Side-chain swaps in a minibinder against a Parabacteroides sulfotransferase family protein

The starting design is a 92-residue minibinder that lays its second and third helices against a sulfotransferase family protein from Parabacteroides.

Target sequence: MKIPYDIRVKSPFLDNYFCLMEKYNMAFVAIAKNAMTYLKNLAIHAQYDIYPAHEDVHNLIGYNERSPYLCPVREMKKRETELGKMIKFAVWRDPVERLVSCYKFFCLEKENRYYFRYLDLYGDNSFDRFMEFVRFELGKTNPLYQDEHIRRQSDYYSPEDVDYIVPIKFLNRFLEEHNIPVPQKEANKTTVDFKLANHYIDEIKDLYKNDYKIESTYNG

Starting binder sequence: EKMNKDEVIEILEEKLEELVEKHEEALEDHDDDEDKREILDDFRAEANGVIREFLDEAKDNPDVDVSPEEIQFVIKKYNNGVREVKKKYFGF

Backbone model:
């Protein structure tokens, strides 16, 4: 059976990207489920004094190097040679937390299931089926063909590509120390307690072991 | 010369219709999913280019006076336009 690949099938011209925060002379690695939407909104707010809806901000920023807000990670040094250095950072998130966030958003929320068309073909949106999808994606040899939400953080960038690696829990403090205003309101923070069986946790930690080797360079 | 917000919005809506027509015509001429994906990416880039030019003009030109609500309306209108074309030609 031919399983439809994600419509956003990566061509050889797609890449991993820095998203540029030009007002602050900063750039972050755009890693799905690692505060990407939040940071894109801060960048747009800095430029235009607006806060688009979360989904609208991705379209406005763009999806590839056609956008002036994006620069491939592999091209960033060349850009800096030509246009000047920027302070570069990547947000780090515990891989178990990152995958649970992905599962809740794309498997449990009905309006977002279009992304998991692969799962709908199996007629099942259980965590077991989701983990089959995770294993399938991580089995692809080239990380750029892996789903961006599943792709390991260690495959987005190398430590030498950034000046800071910032755990997500310290992100707002990091931004404030770099004079980036952060919203005062945390009204949309979920507190849903989702307990995952230990065998899933062990499997995720093994699949994402290289993400656990990433050493944070900012501790709060 | 000052333009009221309704005139600005009408111009941007007409431009969106032009972009939709242009890219739907291109999509009708192709059957290959990779070629169609490229056309959709071009459509997104052009649509966002129009939005960015509008945002730059609104920031820098005192004769363009639009509220944050009108900016959000335009952004959502363009995103929905791209989403509807994607839905029509890709089924999701």
């Amino acid at each position: 059976m031919k399983i439809p690949y994600d419509i956003r099938v990566k061509s050889p011209f797609l890449d991993n990207y820095f998203c540029l925060m030009e007002k602050y002379n900063m750039a972050f690695v755009a890693i799905a489920k690692n505060a990407m939407t939040y940071l894109k909104n801060l960048a747009i707010h800095a430029q235009y004094d607006i806060y688009p809806a979360h989904e609208d901000v991705h379209n406005l920023i763009g999806y590839n190097e056609r956008s002036p807000y994006l620069c491939p990670v592999r091209e960033m040094k060349k850009r800096e040679t030509e246009l000047g250095k920027m302070i570069k950072f990547a947000v780090w998130r515990d891989p178990v937390e990152r995958l649970v966030s992905c599962y809740k958003f794309f498997c449990l929320e009905k309006e977002n299931r279009y992304y998991f068309r692969y799962l709908d073909l199996y007629g099942d949106n259980s965590f077991d089926r989701f983990m089959e999808f995770v294993r399938f994606e991580l089995g692809k040899t080239n990380p750029l063909y892996q789903d961006e939400h599943i792709r390991r953080q260690s495959d987005y960038y190398s430590p030498e590509d950034v000046d800071y690696i910032v755990p997500i829990k310290f992100l707002n403090r990091f931004l404030e120390e770099h004079n980036i205003p952060v919203p005062q309101k945390e009204a949309n923070k979920t507190t849903v307690d989702f307990k995952l069986a230990n065998h899933y946790i062990d499997e995720i930690k093994d699949l994402y072991k290289n993400d656990y080797k990433i050493e944070s360079t900012y501790n709060g | 010369e000052k333009m009221n917000k309704d005139e600005v919005i009408e111009i941007l809506e007409e431009k969106l219709e032009e972009l939709v027509e242009k890219h739907e015509e291109a999509l009708e001429d192709h059957d290959d999913d990779e070629d169609k994906r490229e056309i959709l990416d071009d459509f997104r880039a052009e649509a966002n280019g129009v939005i960015r030019e509008f945002l730059d003009e609104a920031k820098d030109n005192p004769d363009v006076d639009v509220s944050p609500e009108e900016i959000q309306f335009v952004i959502k209108k363009y995103n929905n336009g791209v989403r509807e074309v994607k839905k029509k030609y890709f089924g999701f």

Along the binder's second helix, Glu38 and Asp42 form salt bridges with target Arg66, Asn48 and Arg52 hydrogen-bond to the target backbone, and Leu55 rests against target Tyr48 and Leu60. The third helix meets target Ile50, Asp56 and Asn59, while the binder's terminal Phe92 lies against target Ile7 and Arg117. All structures and binding outcomes described here are computed, not measured.

Step 1. With lysine in place of Ile71 and serine in place of Asn79, both in the binder's third helix, predicted affinity stands above that of the starting design. Lys71 still leans on target Ile50. Ser79 gives up the asparagine's hydrogen bond to the backbone of target Asp56, keeps the bond to its side chain and adds one to target Asn59. A smaller polar group may fit better here, although neither swap is tested alone. Both are carried forward.

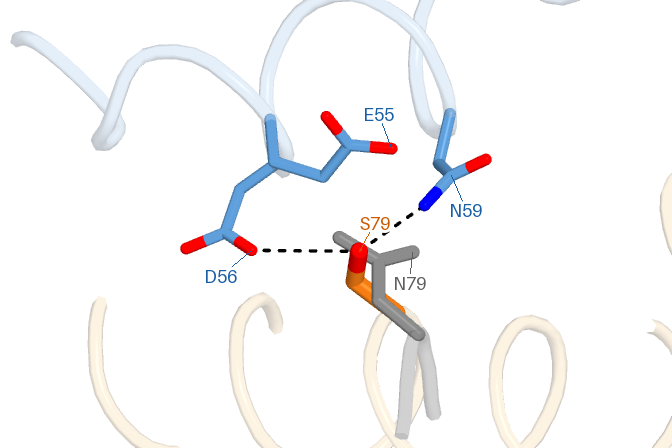
Serine in place of binder Asn79, with the old side chain gray, the new one orange and target Glu55, Asp56 and Asn59 blue. The close-ups each come from a single predicted structure, whose polar contacts are dashed; only those that persist from model to model count as bonds in the text.

Step 2. If the second helix takes glutamine in place of Arg37 and lysine in place of Ala45, the binder is expected to bind far worse than the running best. No reliable placement emerges for it. Arg37 only grazes target Ser11, but Ala45 sits against target Arg66, where lysine would plausibly bring crowding and charge repulsion.

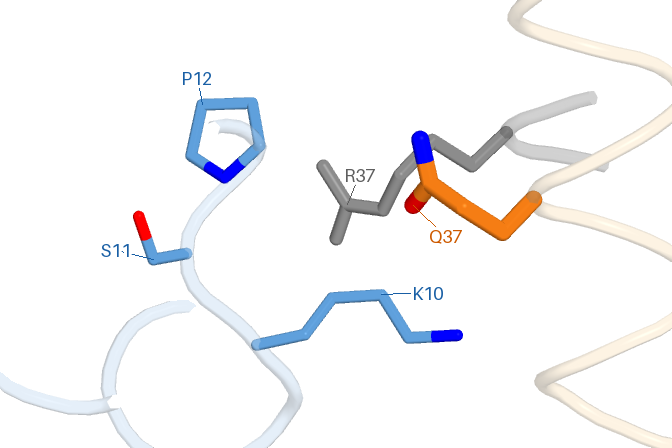
Glutamine in place of binder Arg37, with target Lys10, Ser11 and Pro12.

Step 3. Arginine in place of binder Leu55, with lysine in place of Arg83, is predicted to be strongly affinity-reducing. The variant's position on the target is uncertain. In the running best, Leu55 lies against the ring of target Tyr48, whereas Arg83 merely skirts target Glu55, Asp56 and Asn59. Putting a charge into the leucine's nonpolar contact seems the likelier cause.

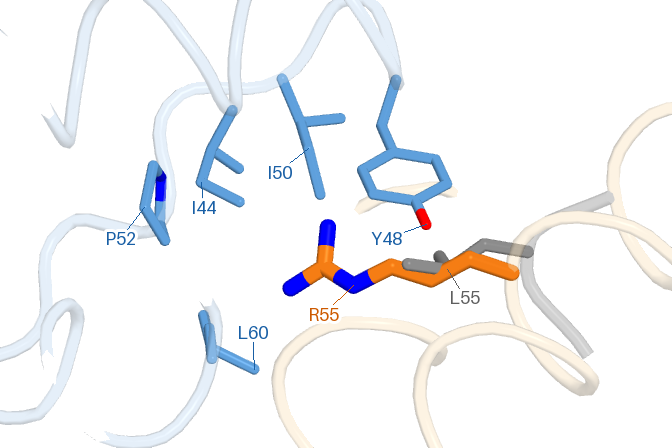
Arginine in place of binder Leu55, with target Tyr48, Ile50 and Leu60.

Step 4. Judged against the running best, a binder with glutamine in place of Glu38, glutamate in place of Asp41 and methionine in place of Arg52 has a looser modelled hold. Target Arg66 loses its salt bridge to position 38 and its packing with position 41. Met52 touches target Leu60 and Tyr69, where arginine spans Pro68 and Tyr69. Any of these second-helix changes could contribute.

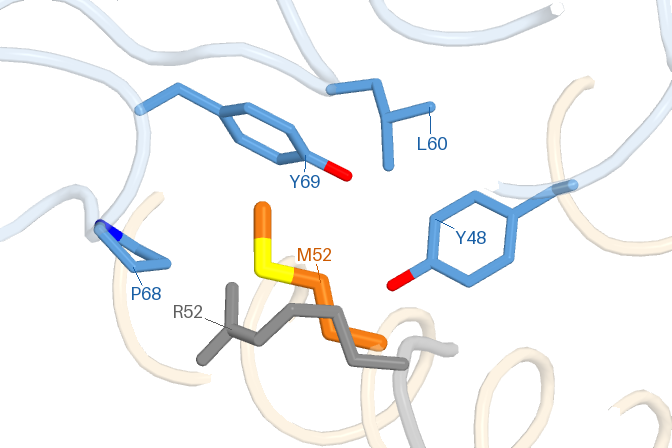
Methionine in place of binder Arg52, with target Tyr48, Leu60, Pro68 and Tyr69.

Step 5. With leucine in place of binder Asp33 and isoleucine in place of Phe92, the predicted complex is about as tight as with the running best. Position 33 stays marginal, near target Tyr5. Phe92 lies against target Asp6, Tyr114 and Arg117, while isoleucine only brushes Arg117, which suggests that this terminal packing is dispensable. Neither swap is kept.

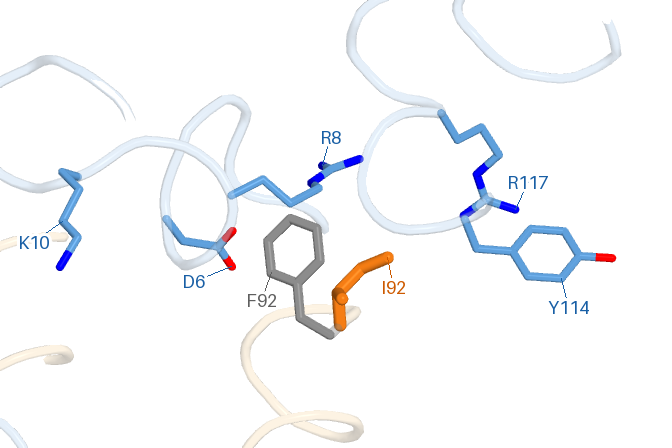
Isoleucine in place of binder Phe92, with target Asp6, Tyr114 and Arg117.

Step 6. Computed affinity with threonine in place of binder Glu38 and arginine in place of Lys59 stands about level with that of the running best, which is retained. Thr38 loses the salt bridge to target Arg66, and Arg59 makes only glancing contact with target Gln47 and Tyr48. The Glu38 bridge therefore appears nonessential, although small gains elsewhere may offset its loss.

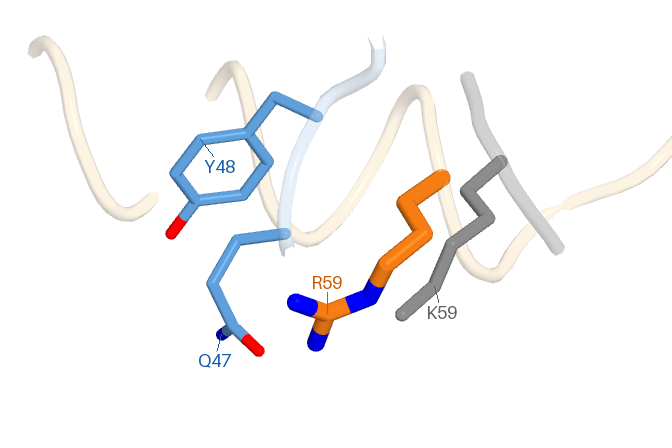
Arginine in place of binder Lys59, with target Gln47 and Tyr48.

Step 7. If lysine is put in place of both Asp33 and Leu55, the binder is predicted to bind much worse, and it cannot be placed with confidence. Asp33 hardly reaches target Tyr5 and Val9, so suspicion again falls on position 55, where a positive charge replaces the hydrocarbon next to target Tyr48.

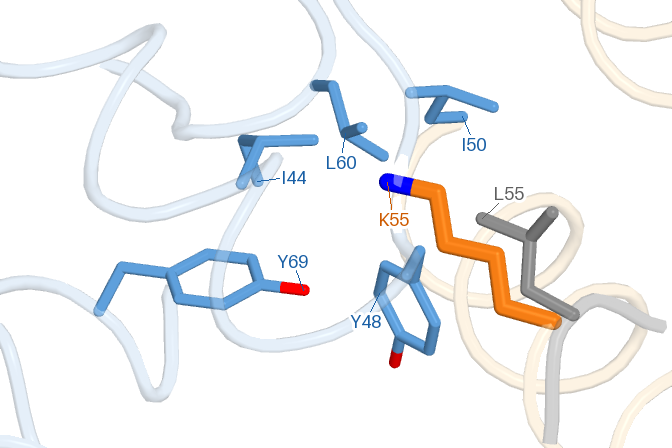
Lysine in place of binder Leu55, laid onto the earlier design's pose, with target Tyr48, Ile50 and Leu60.

Step 8. Together, aspartate in place of binder Asn48, methionine in place of Lys76 and leucine in place of Gly91 are modelled as affinity-reducing. The binder shifts on the target. Asp48 loses the hydrogen bonds to the backbone of target Asn59 and Leu60, probably because a carboxylate cannot donate as an amide does. Met76 forfeits the salt bridge to target Asp56, while position 91 remains at the fringe of target Arg117. Either polar loss could explain the result.

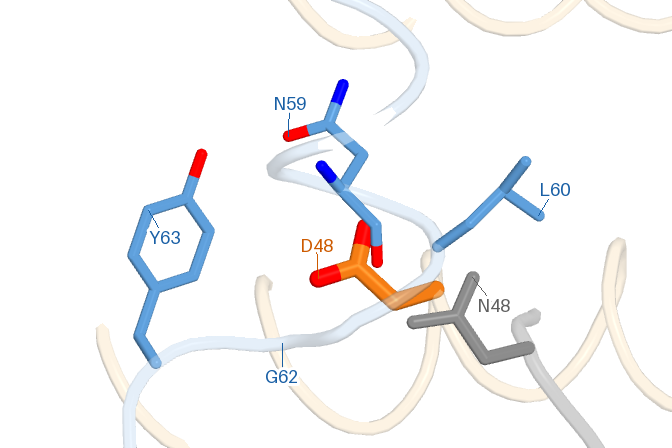
Aspartate in place of binder Asn48, with target Asn59, Leu60, Gly62 and Tyr63.

Step 9. With aspartate in place of both Lys71 and Phe92, and asparagine in place of Ser79, the binder's predicted hold is far looser than that of the running best. No dependable bound structure results. Asn79 is compatible with the starting interface, so the new acids are more suspect, particularly Asp71, which lacks the long aliphatic stem that lysine can lay against target Ile50.

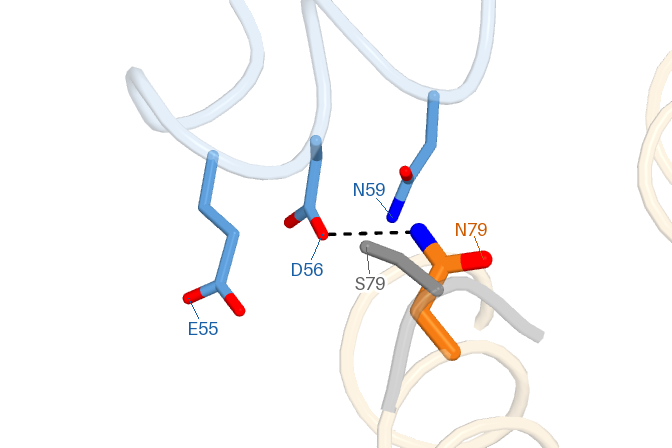
Asparagine in place of binder Ser79, with target Glu55, Asp56 and Asn59.

Step 10. The complex formed by the binder bearing tyrosine in place of Asp33 and leucine in place of Gln72 is predicted to be far tighter than with the running best. Gln72 contacts target Ile50, whereas leucine covers both Ile50 and Pro52, matching a nonpolar side chain to a nonpolar patch. Tyr33 only skims target Pro4. The contacts point toward Leu72, but the effects are not separated, and both swaps enter the running best.

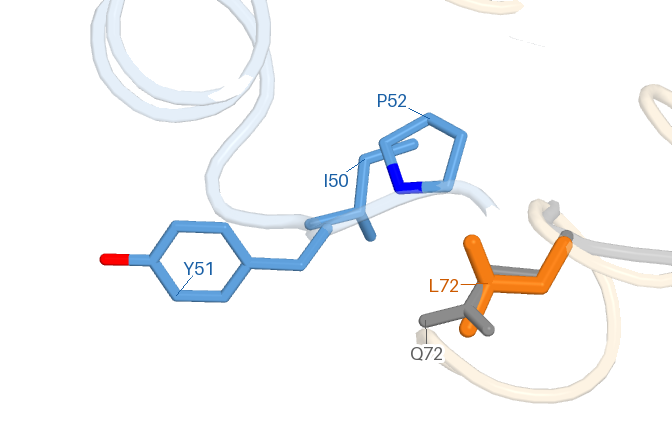
Leucine in place of binder Gln72, with target Ile50, Tyr51 and Pro52.

Step 11. With histidine in place of binder Lys76, arginine in place of Lys86 and tyrosine in place of Phe92, modelled affinity rises above that of the running best. His76 stays against target Asp56, exchanging a salt bridge for a hydrogen bond, so a polar partner may suffice there. The terminal ring moves from target Tyr114 and Arg117 to Val9, and position 86 has no lasting contact before or after. All three swaps are kept, with their individual shares unknown.

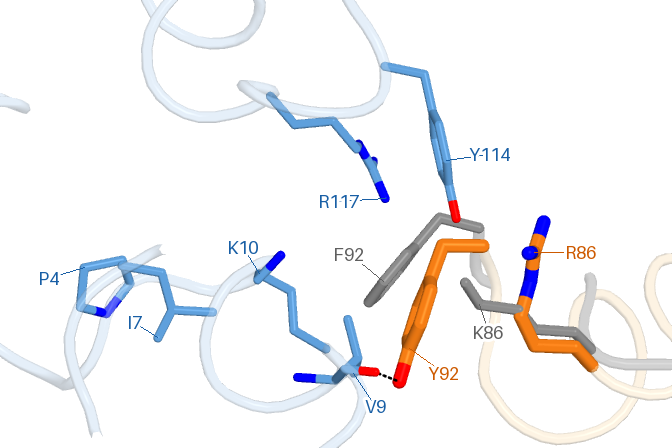
Tyrosine in place of binder Phe92 and arginine in place of Lys86, with target Val9, Tyr114 and Arg117.

Step 12. Given serine in place of Glu1 and methionine in place of Tyr78, the binder is expected to bind about equally well. Neither the amino terminus nor this third-helix position engages the target steadily in either form, and the running best is unchanged.

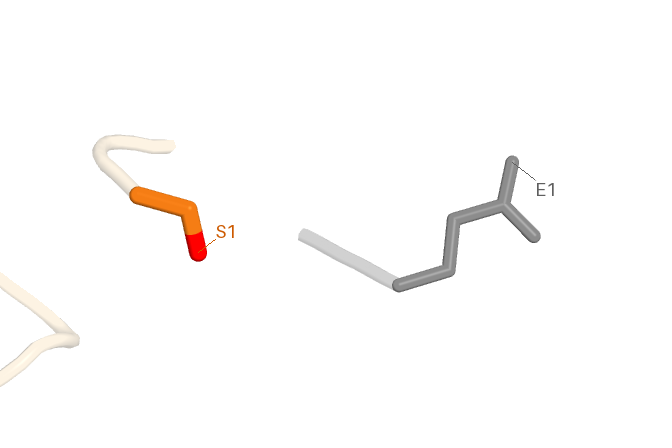
Serine in place of binder Glu1, with the old binder laid onto the new pose and no target residue near enough to draw.

Step 13. Histidine in place of binder Arg52, with glutamate in place of binder Asp56, is computed to reduce affinity. His52 keeps contact with target Pro68 and Tyr69 and hydrogen-bonds to the latter. Glu56 bonds to target Gln47 as well as Tyr48, but loses the aspartate's packing against that tyrosine. Further along the helix, binder Glu38 and Asp41 release target Arg66, and Asp41 loses its bond to target Asn64, perhaps outweighing the local gains.

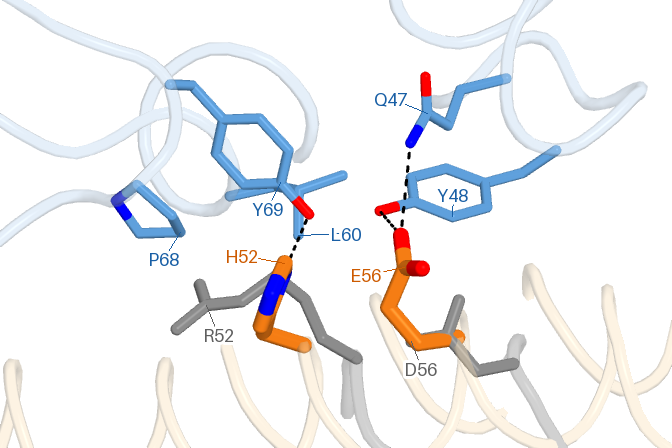
Histidine in place of binder Arg52 and glutamate in place of binder Asp56, with target Gln47, Tyr48, Pro68 and Tyr69.

Step 14. Against the running best, the variant with threonine in place of Asn4 and histidine in place of Arg52 has a looser predicted hold. Binder position 4 makes no persistent contact, which implicates His52. It leaves target Pro68 and settles against Tyr48, Leu60 and Tyr69, while binder Asp41 again disengages. Arginine's reach may help keep the whole helix seated.

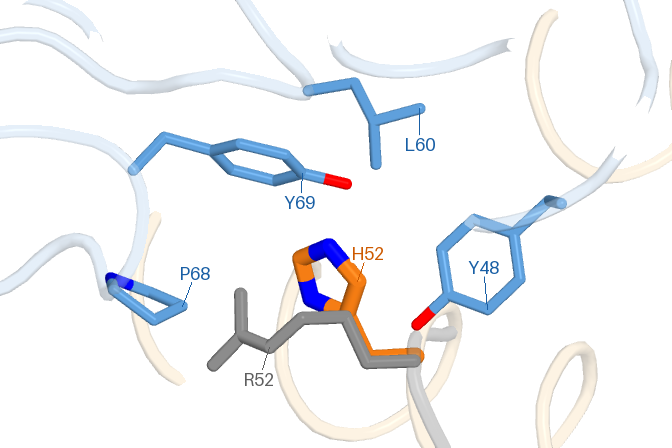
Histidine in place of binder Arg52, with target Tyr48, Leu60, Pro68 and Tyr69.

Step 15. With phenylalanine in place of binder Glu38 and aspartate in place of Asn48, the modelled complex is far looser than with the running best. Phe38 loses the bridge to target Arg66 and finds no stable partner. Asp48 still touches target Leu60 but again lacks the backbone hydrogen bonds. Because step 6 tolerates losing Glu38, Asp48 is the stronger suspect, although a bulky ring at position 38 may add to the cost.

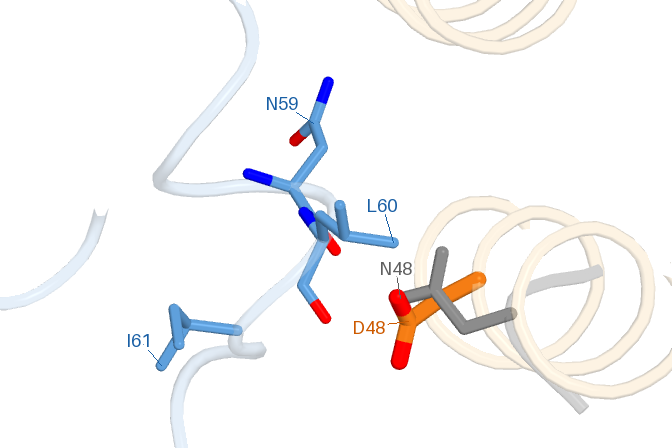
Aspartate in place of binder Asn48, with target Asn59, Leu60 and Ile61.

Step 16. Predicted affinity with histidine in place of binder Arg52 and phenylalanine in place of Tyr92 stands below that of the running best. Phe92 retains target Val9 and adds Tyr114. His52 hydrogen-bonds to target Tyr48 and the Leu60 backbone but leaves Pro68. As in every His52 variant, binder Asp41 loses target Asn64 and Arg66, suggesting a cost that new local bonds do not repay.

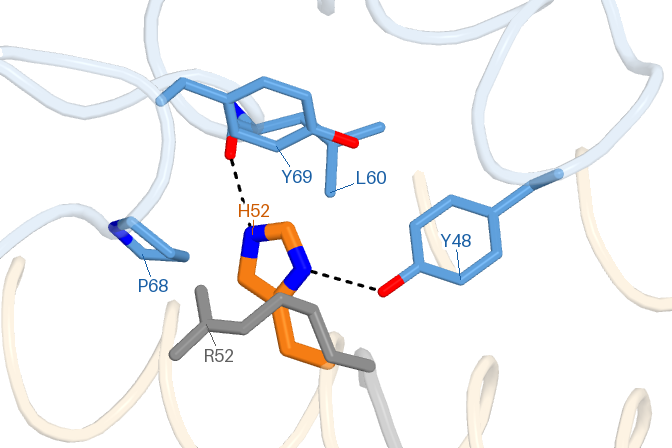
Histidine in place of binder Arg52, shown beside target Tyr48, Leu60, Pro68 and Tyr69.

The best design overall is that of step 11, which is predicted to bind far better than the start through a confidently modelled interface. It carries Tyr33, Lys71, Leu72, His76, Ser79, Arg86 and Tyr92.

Final binder sequence: EKMNKDEVIEILEEKLEELVEKHEEALEDHDDYEDKREILDDFRAEANGVIREFLDEAKDNPDVDVSPEEKLFVIHKYSNGVREVRKKYFGY

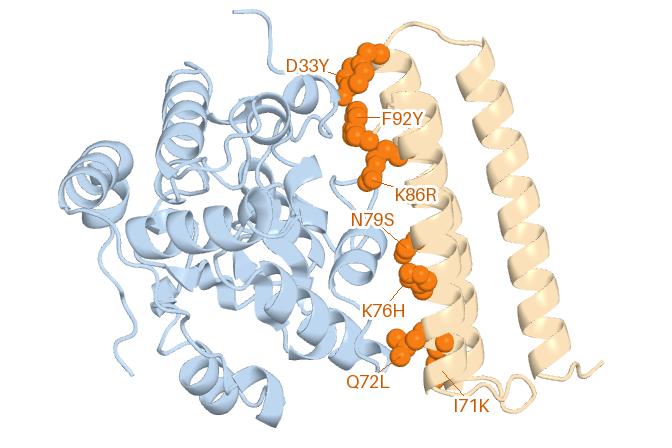
The whole final complex, with the target pale blue, the binder pale orange and the side chains that differ from the start as orange spheres.

Against this target, the predictions favor nonpolar binder residues (Ile51, Leu55, Leu72 and Ile75) over the patch formed by target Tyr48, Ile50, Pro52 and Leu60. Beside them, they favor an amide at binder position 48 for the backbone of target Asn59 and Leu60, arginine at 52 across target Pro68 and Tyr69, and hydrogen-bonding side chains at 76 and 79 near target Asp56. In the preferred model, acidic residues and the small Ala45 of the binder surround target Arg66, while binder Tyr33 and Tyr92 meet target Val9. As far as combined swaps allow a judgment, the predictions disfavor positive charge at binder positions 45 and 55, aspartate at 48 and 71, and histidine or methionine at 52.